Stepwise substitutions in an antibody Fv against a bacterial DUF5666 protein

The target was a bacterial DUF5666 domain-containing protein, possibly just one domain of it.

Target sequence: MKRLQGVITFKDIGRGTWEFLSKDGQRYEIVGGDESLYQDGQQVTIRGNILKDAMSAGNIGPIFEVQSIED

Starting Fv, with VH and VL each numbered sequentially: VH: EVQLVESGGGLVKPGGSLKLSCAASGFTFSRYDMSWVRQTPEKRLEWVATIRAYLGRTYYPDSVKGRFTISRDNAKNSLYLQMSSLRSEDTAMYYCAREYSPARIYYGMQYWGQGTSVTVSS VL: EIVLTQSPALMAASPGEKVTITCSVSLSIYTRYFFWYQQKSETSPKPWIYGASKLASGVPVRFSGSGSGTSYSLTISSMEAEDAATYYCQQSQTYPMTFGGGTKLEIK

Computed backbone of the complex, before any changes:
């Protein structure tokens, strides 16, 4: 279980893609988690795992599956 | 158990209007992207509209854009398709479909209703 | 618009035969956006294979899916009478979402 801090941004690419820019500079496509997570510009801390066998159509980076949101 | 039940189909003349409904049960409706897919008399499957669970964004193919409107009422667990300026090529079986959401890993049609028939004829 | 071309449009197979149905995609897509559906007469389509290779709930293990990019296939290792149906491929990567024209599989 990996913990990331950063910012969520909506990208109008493909089916509509949610990017997470981590504080360490790595970009992810995010999936899963609660619906409240998906707000453009939201700063959050998330916990989850990188999906090893999936690729982002938006060419953002690895896909990160969110399990929980820290407040 | 997931259930999707379409209604509101019928016979209409070209240029007419019709509103389809889909009653959903067995899942948290507000969390899922929903779509309409139609099957023509020639058995071709055609995507018709999608409404996202979050932000309510809607998407249409050019063939129906401006004529069809997808909407949802999360309080009533209901999906709608308002069709106007109907043409003979809109004749089809119309299916309500639930997409793979909230996971967003896969975007296919996970559950399909039984369909409601629309015939556009003089 | 991404066009999916299925082959063959119609085929028949005897019980026990291996069956392969193909779907050609006009632009390369990722496997997570590729799907197969089964439809029997007088019923709605059912999810069959998702993410190009993963079996939907209840699908017999004699079915498999494979492919990537522009070329995908559905395989039945040993045909059974209940497998007679029409199979549709679908891409969901880019709007408009599109389906193949279908492959009608009959039992001999």
């Amino acid at each position: 279980m990996k913990r990331l801090q950063g910012v969520i941004t909506f990208k109008d690419i493909g089916r509509g893609t949610w990017e997470f820019l981590s504080k360490d500079g790595q970009r992810y496509e995010i999936v899963g988690g609660d619906e409240s997570l998906y707000q453009d510009g939201q700063q959050v801390t998330i916990r989850g795992n990188i999906l090893k066998d999936a690729m982002s159509a938006g060419n953002i980076g690895p896909i990160f599956e969110v399990q929980s949101i820290e407040d | 158990e997931v259930q999707l039940v379409e209604s509101g189909g019928g016979l209409v003349k070209p240029g007419g209007s019709l509103k389809l409904s889909c009653a959903a049960s067995g899942f948290t409706f507000s969390r899922y992207d929903m779509s309409w897919v139609r099957q023509t008399p020639e058995k071709r499957l055609e995507w018709v509209a999608t409404i996202r669970a979050y932000l309510g964004r809607t998407y249409y193919p050019d063939s129906v854009k401006g004529r069809f409107t997808i909407s949802r009422d999360n309080a009533k667990n209901s999906l709608y398709l308002q069709m106007s300026s109907l043409r003979s090529e809109d004749t089809a079986m119309y299916y309500c479909a639930r997409e793979y959401s909230p996971a967003r890993i896969y975007y296919g049609m996970q559950y399909w209703g039984q369909g409601t028939s629309v015939t556009v004829s003089s | 618009e991404i066009v999916l071309t299925q082959s063959p449009a119609l085929m028949a197979a005897s019980p026990g035969e291996k069956v392969t149905i193909t779907c050609s995609v006009s632009l390369s897509i990722y496997t997570r956006y590729f799907f197969w559906y089964q439809q029997k007469s007088e019923t709605s389509p059912k999810p069959w294979i998702y993410g190009a290779s993963k079996l939907a709930s209840g699908v017999p293990v004699r079915f498999s899916g494979s492919g990537s990019g522009t070329s995908y296939s559905l395989t039945i290792s040993s045909m059974e009478a209940e497998d007679a149906a029409t199979y549709y491929c679908q891409q969901s990567q880019t709007y408009p979402m599109t389906f193949g024209g279908g492959t009608k599989l009959e039992i001999k």

All structures and binding outcomes here were predicted from models of the complex, and none was measured.

The first step, VH S30K/R52Q, lowered computed binding. VH S30, in CDR-H1, had made no steady contact, while VH R52, in CDR-H2, had hydrogen-bonded to the backbone of target R15. Losing that long, positive side chain may have mattered, but the variant could not be placed reliably and neither substitution was tested alone. The starting design remained the current lead.

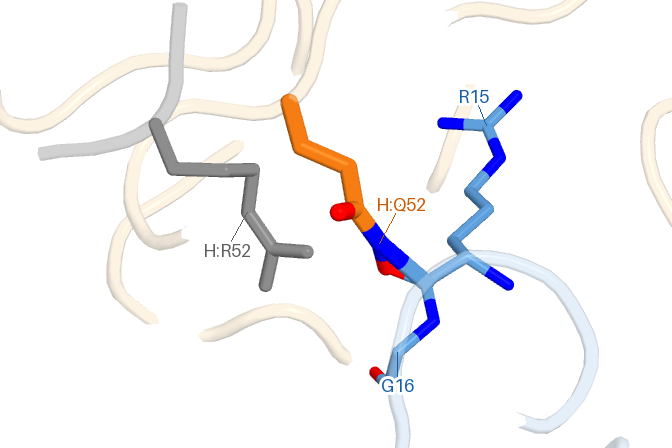
VH R52Q near target R15 and G16, with the old side chain gray, the new one orange and target residues blue, as in all close-ups. Each close-up shows one of several predicted models, with close polar atoms joined by dashes; a bond that most other predictions lack is treated as absent in the text.

With VH L55N and VL M97L, computed binding went up, and the pair was carried forward. In CDR-H2, a leucine without steady contact became an asparagine that grazed target F10. In CDR-L3, leucine packed against target R15 as methionine had, preserving a nonpolar surface for the arginine to rest on. These small contact changes did not explain the gain.

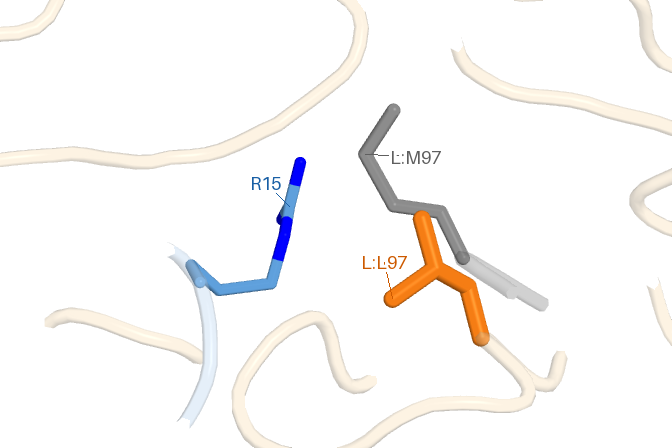
VL M97L beside target R15.

Next, VH E99K with VL Y33G sent computed binding far down and was discarded. VH E99, in CDR-H3, had formed a salt bridge with target R15, and VL Y33, in CDR-L1, had packed against target A57. The variant's position was uncertain, but a lysine facing an arginine would presumably turn attraction into repulsion, and glycine offered no ring for packing.

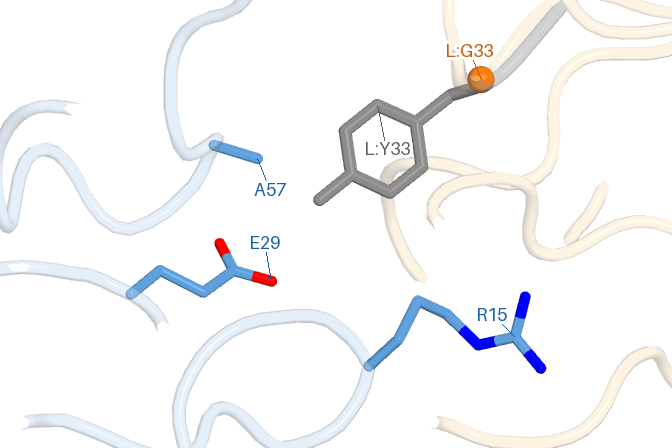
VL Y33G, with the variant laid onto the earlier design's pose, near target R15, E29 and A57.

Computed binding fell with VH Y107E and VL R32H, so the current lead stayed. VH Y107, in CDR-H3, had lain against target R15, whereas glutamate found no steady partner despite its complementary charge. In CDR-L1, histidine kept the packing on target I63 but lost the arginine's salt bridge to target E29, probably being too short and mostly uncharged. New packing by VH Y100 on target R15, and by VH P102 on target W18 and Y38, apparently did not compensate.

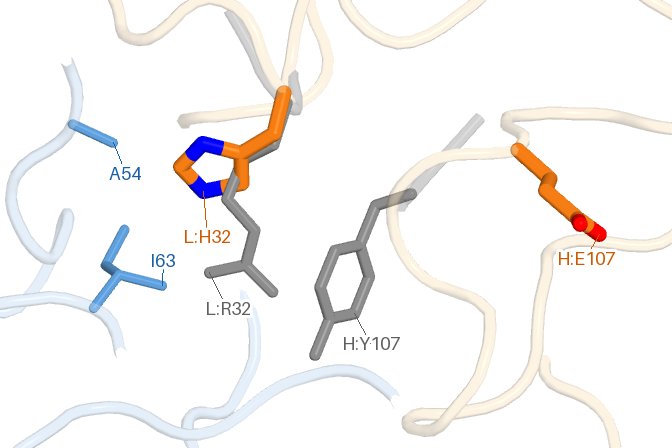
VL R32H and VH Y107E, with the old binder laid onto the new pose, near target A54 and I63.

VH Y54Q/Y107K raised computed binding and became the current lead. In CDR-H2, glutamine packed on target F10 and W18 as tyrosine had, so that contact did not require a ring. VH K107 still packed on target R15, presumably through its carbon chain, and added a hydrogen bond from its own backbone. Elsewhere, VH R31 gained packing on target S36 and VH Y32 packed on and hydrogen-bonded to target E35, while VH Y59 lost a hydrogen bond to target D12. The benefit may have come partly from these wider shifts.

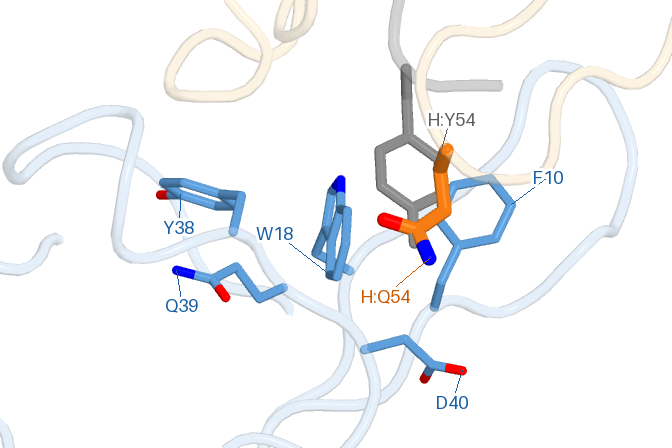
VH Y54Q near target F10, W18 and Y38.

VH K107P with VL Y30S brought a large drop in computed binding and was set aside. Proline retained the backbone hydrogen bond to target R15 but not the packing. In CDR-L1, serine lost the contact that the tyrosine had made with target A57. Both replacements were smaller, suggesting that lost surface contact was the cost.

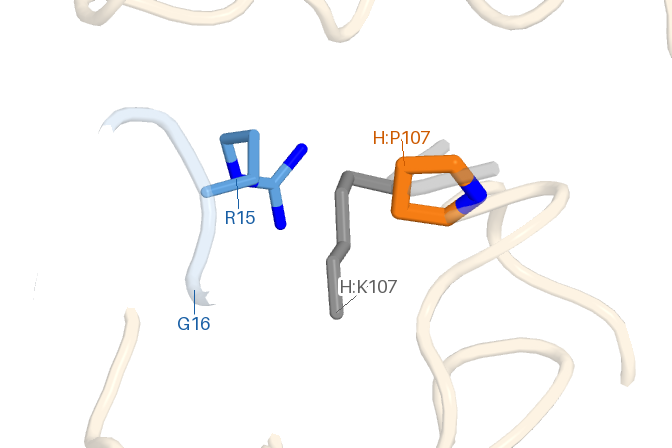
VH K107P near target R15 and G16.

On its own, VL Y95G cut computed binding sharply and was not kept. This CDR-L3 tyrosine had both packed against target R15 and hydrogen-bonded to it. Tyrosine suits arginine because it offers a flat face and a polar hydroxyl. Glycine has neither and may also have loosened the loop, though no dependable model of the complex emerged.

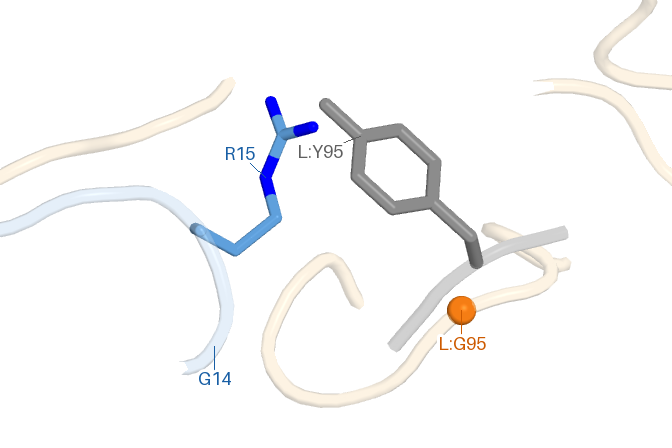
VL Y95G near target G14 and R15.

Computed binding also went far down with VL S92P/L97T, leaving the current lead unchanged. Both CDR-L3 residues had touched target R15, VL S92 through a backbone hydrogen bond and VL L97 through packing. Proline could have distorted the backbone, and threonine offered less nonpolar surface. Both explanations remained tentative because the variant could not be positioned with confidence.

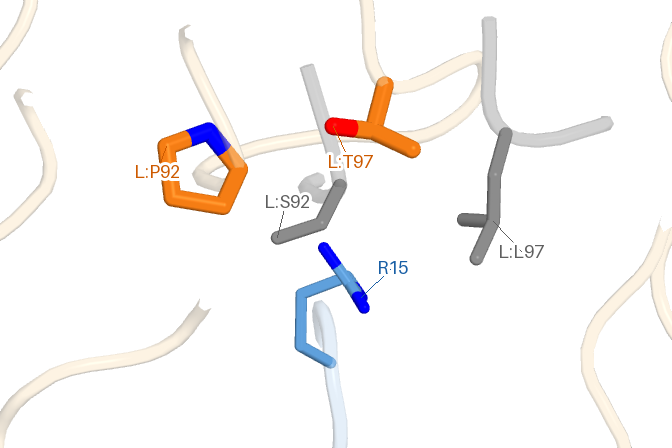
VL S92P/L97T around target R15.

VH R52K left computed binding about level, and arginine was retained. In the current lead, it packed on target F10, formed a salt bridge with target D12 and hydrogen-bonded to the backbone of target G14. Lysine instead bonded to the backbone of target R15, with its charge close to that like-charged residue. The contacts did not explain why this cost so little. Together with the earlier glutamine variant, the result hinted that a long, positive side chain mattered more than any particular bond.

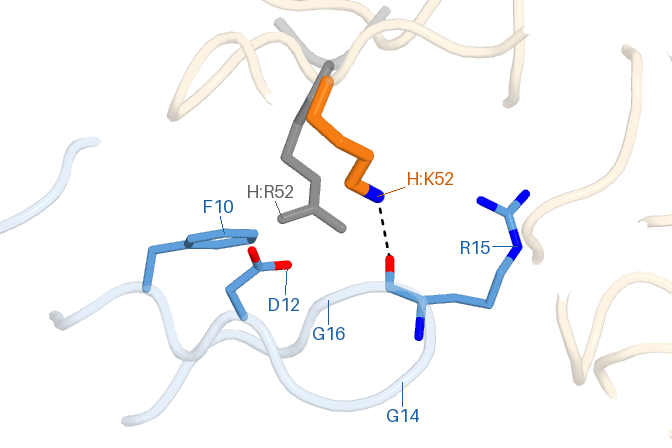
VH R52K among target F10, D12, G14 and R15.

Computed binding rose with VH R104S, which was carried forward. This CDR-H3 arginine had packed on target Y38 in the starting design but no longer had a steady partner, and serine only brushed target V31. Removing a bulky, flexible, unpaired charge may have helped the loop settle, though direct contacts gave little explanation.

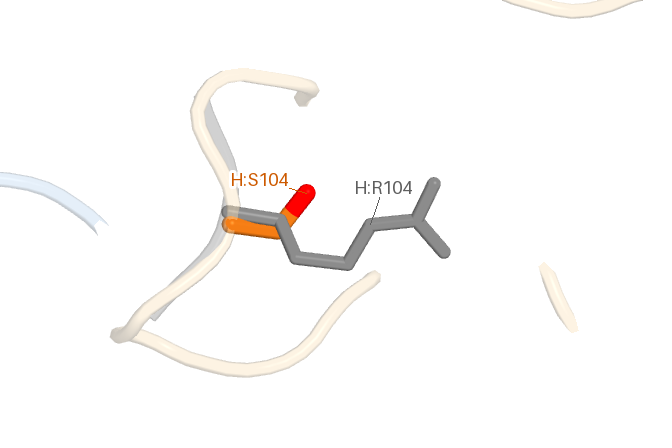
VH R104S, with no target residue close enough to be drawn.

VL Y33R/S92G pushed computed binding down steeply and was rejected. VL R33 lost the tyrosine's packing on target A57 and just reached target R15, bringing like charges near each other. VL G92 kept the backbone hydrogen bond to target R15, and VH R52 gained one to that residue's backbone. The new arginine was a plausible cause, but added flexibility from glycine could not be excluded.

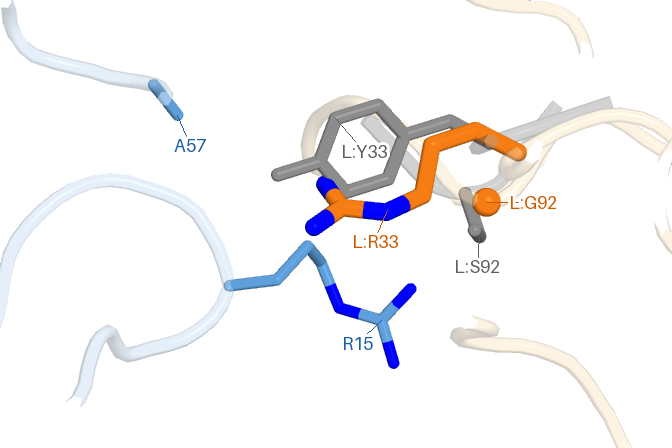
VL Y33R/S92G near target R15 and A57.

Combining VH P102I with VL L97Y lowered computed binding greatly, and neither was kept. VH P102, in CDR-H3, had packed on target E35 and Y38, and VL L97 on target R15. The variant had no trustworthy placement. Isoleucine may have relaxed a loop shape set by proline, and tyrosine may have crowded a space that accommodated methionine or leucine.

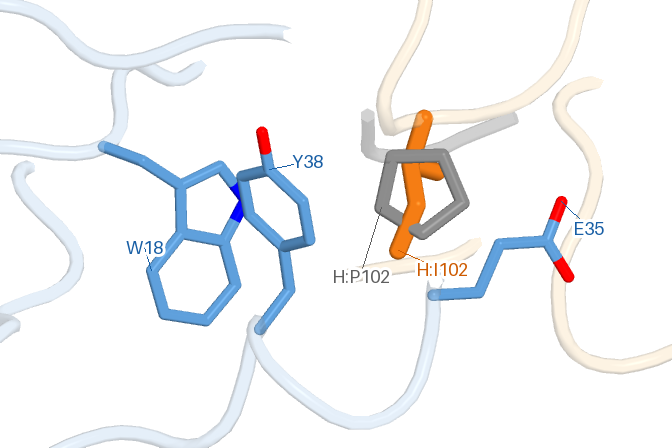
VH P102I near target W18, E35 and Y38.

For VH Y32W with VL Y95L, computed binding fell a long way, so the current lead stood. In CDR-H1, tryptophan scarcely reached target E35, losing the tyrosine's hydrogen bond. VL L95 still packed on target R15 but could not hydrogen-bond to it. VH N55 also lost a hydrogen bond to target D12, VH P102 lost its packing on target E35, and VH R52 switched from the backbone of target G14 to that of R15. The two tyrosine hydroxyls probably mattered, although their contributions could not be separated.

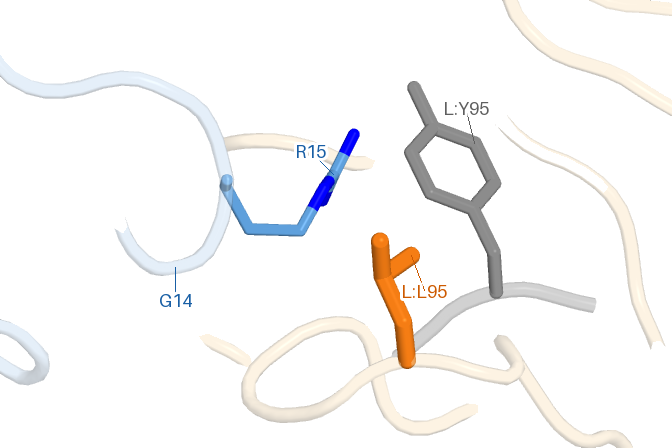
VL Y95L near target G14 and R15.

VH P102L alone drove computed binding far down and was dropped. Leucine kept the packing on target Y38 but not on target E35. VH R31 and Y32 also lost their packing on the target helix carrying E35 and S36. New hydrogen bonds from VH S101 to target E35 and from VH R52 to the backbone of target R15 did not make up for this. As the isoleucine variant had hinted, proline's compact, rigid ring seemed to help seat the surrounding loops.

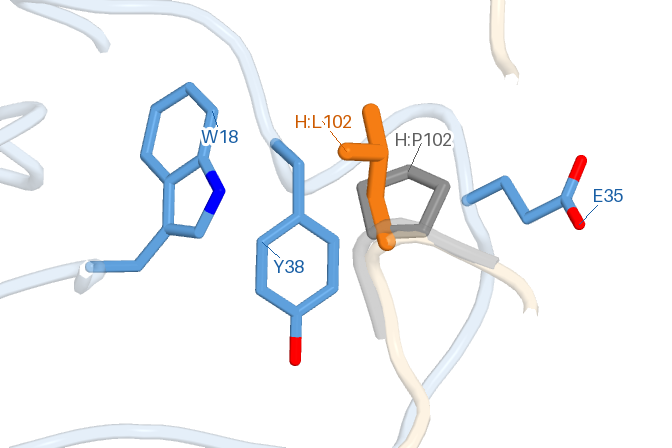
VH P102L near target W18, E35 and Y38.

VH I105L with VL I29V increased computed binding and was adopted. In CDR-H3, leucine kept the packing on target V31 and also reached target A54, perhaps because its branching fitted this nonpolar patch better. In CDR-L1, neither VL I29 nor V29 made steady contact, and VL Y33 lost its packing on target A57. An indirect contribution from the valine remained possible.

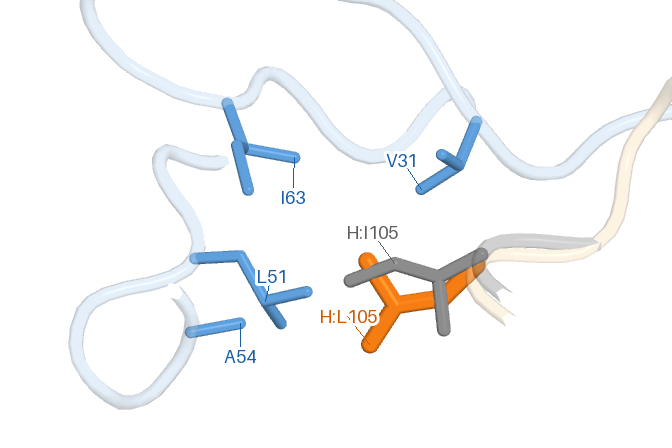
VH I105L among target V31, L51, A54 and I63.

This last design was the best overall, with a confidently modeled interface and computed binding far above the start. It carried VH Y54Q/L55N/R104S/I105L/Y107K and VL I29V/M97L.

Final Fv: VH: EVQLVESGGGLVKPGGSLKLSCAASGFTFSRYDMSWVRQTPEKRLEWVATIRAQNGRTYYPDSVKGRFTISRDNAKNSLYLQMSSLRSEDTAMYYCAREYSPASLYKGMQYWGQGTSVTVSS VL: EIVLTQSPALMAASPGEKVTITCSVSLSVYTRYFFWYQQKSETSPKPWIYGASKLASGVPVRFSGSGSGTSYSLTISSMEAEDAATYYCQQSQTYPLTFGGGTKLEIK

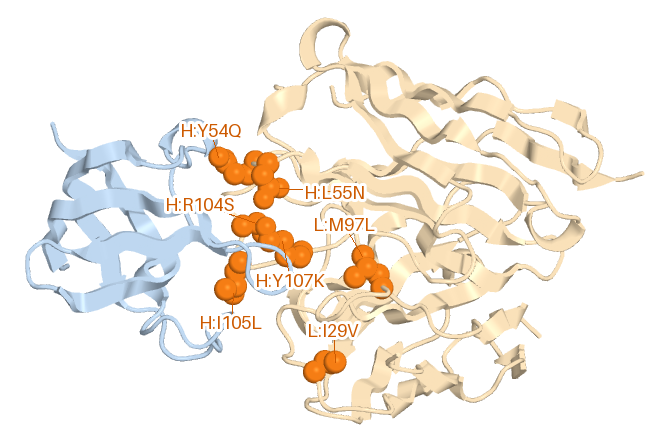
The whole final complex, with the target pale blue, the binder pale orange and side chains that differ from the start as orange spheres.

Above all, the predictions favored enclosing target R15 with an acid at VH 99, tyrosine at VL 95, leucine at VL 97, a long side chain such as lysine at VH 107 and the backbone of VL S92. The target's acids called for basic or polar partners: VH R52, N55 and R57 for D12, VH R31 and Y32 for E35, and VL R32 for E29. Packing came from VH Q54 on target F10 and W18, VH L105 on target V31 and A54, and VL Y30 on target M55. VH P102 lay against target E35 and Y38, beside a backbone hydrogen bond from VH A103 to target G32, and serine was preferred to arginine at VH 104.

The clearest things to avoid were stripping away VL Y95 and replacing VH P102 with a larger aliphatic residue. On the weaker evidence of paired substitutions, the predictions also disfavored reversing the charge at VH 99, giving up the positive charge at VH 52 or VL 32, replacing VH Y32, VL Y30 or VL Y33, and putting threonine or tyrosine at VL 97.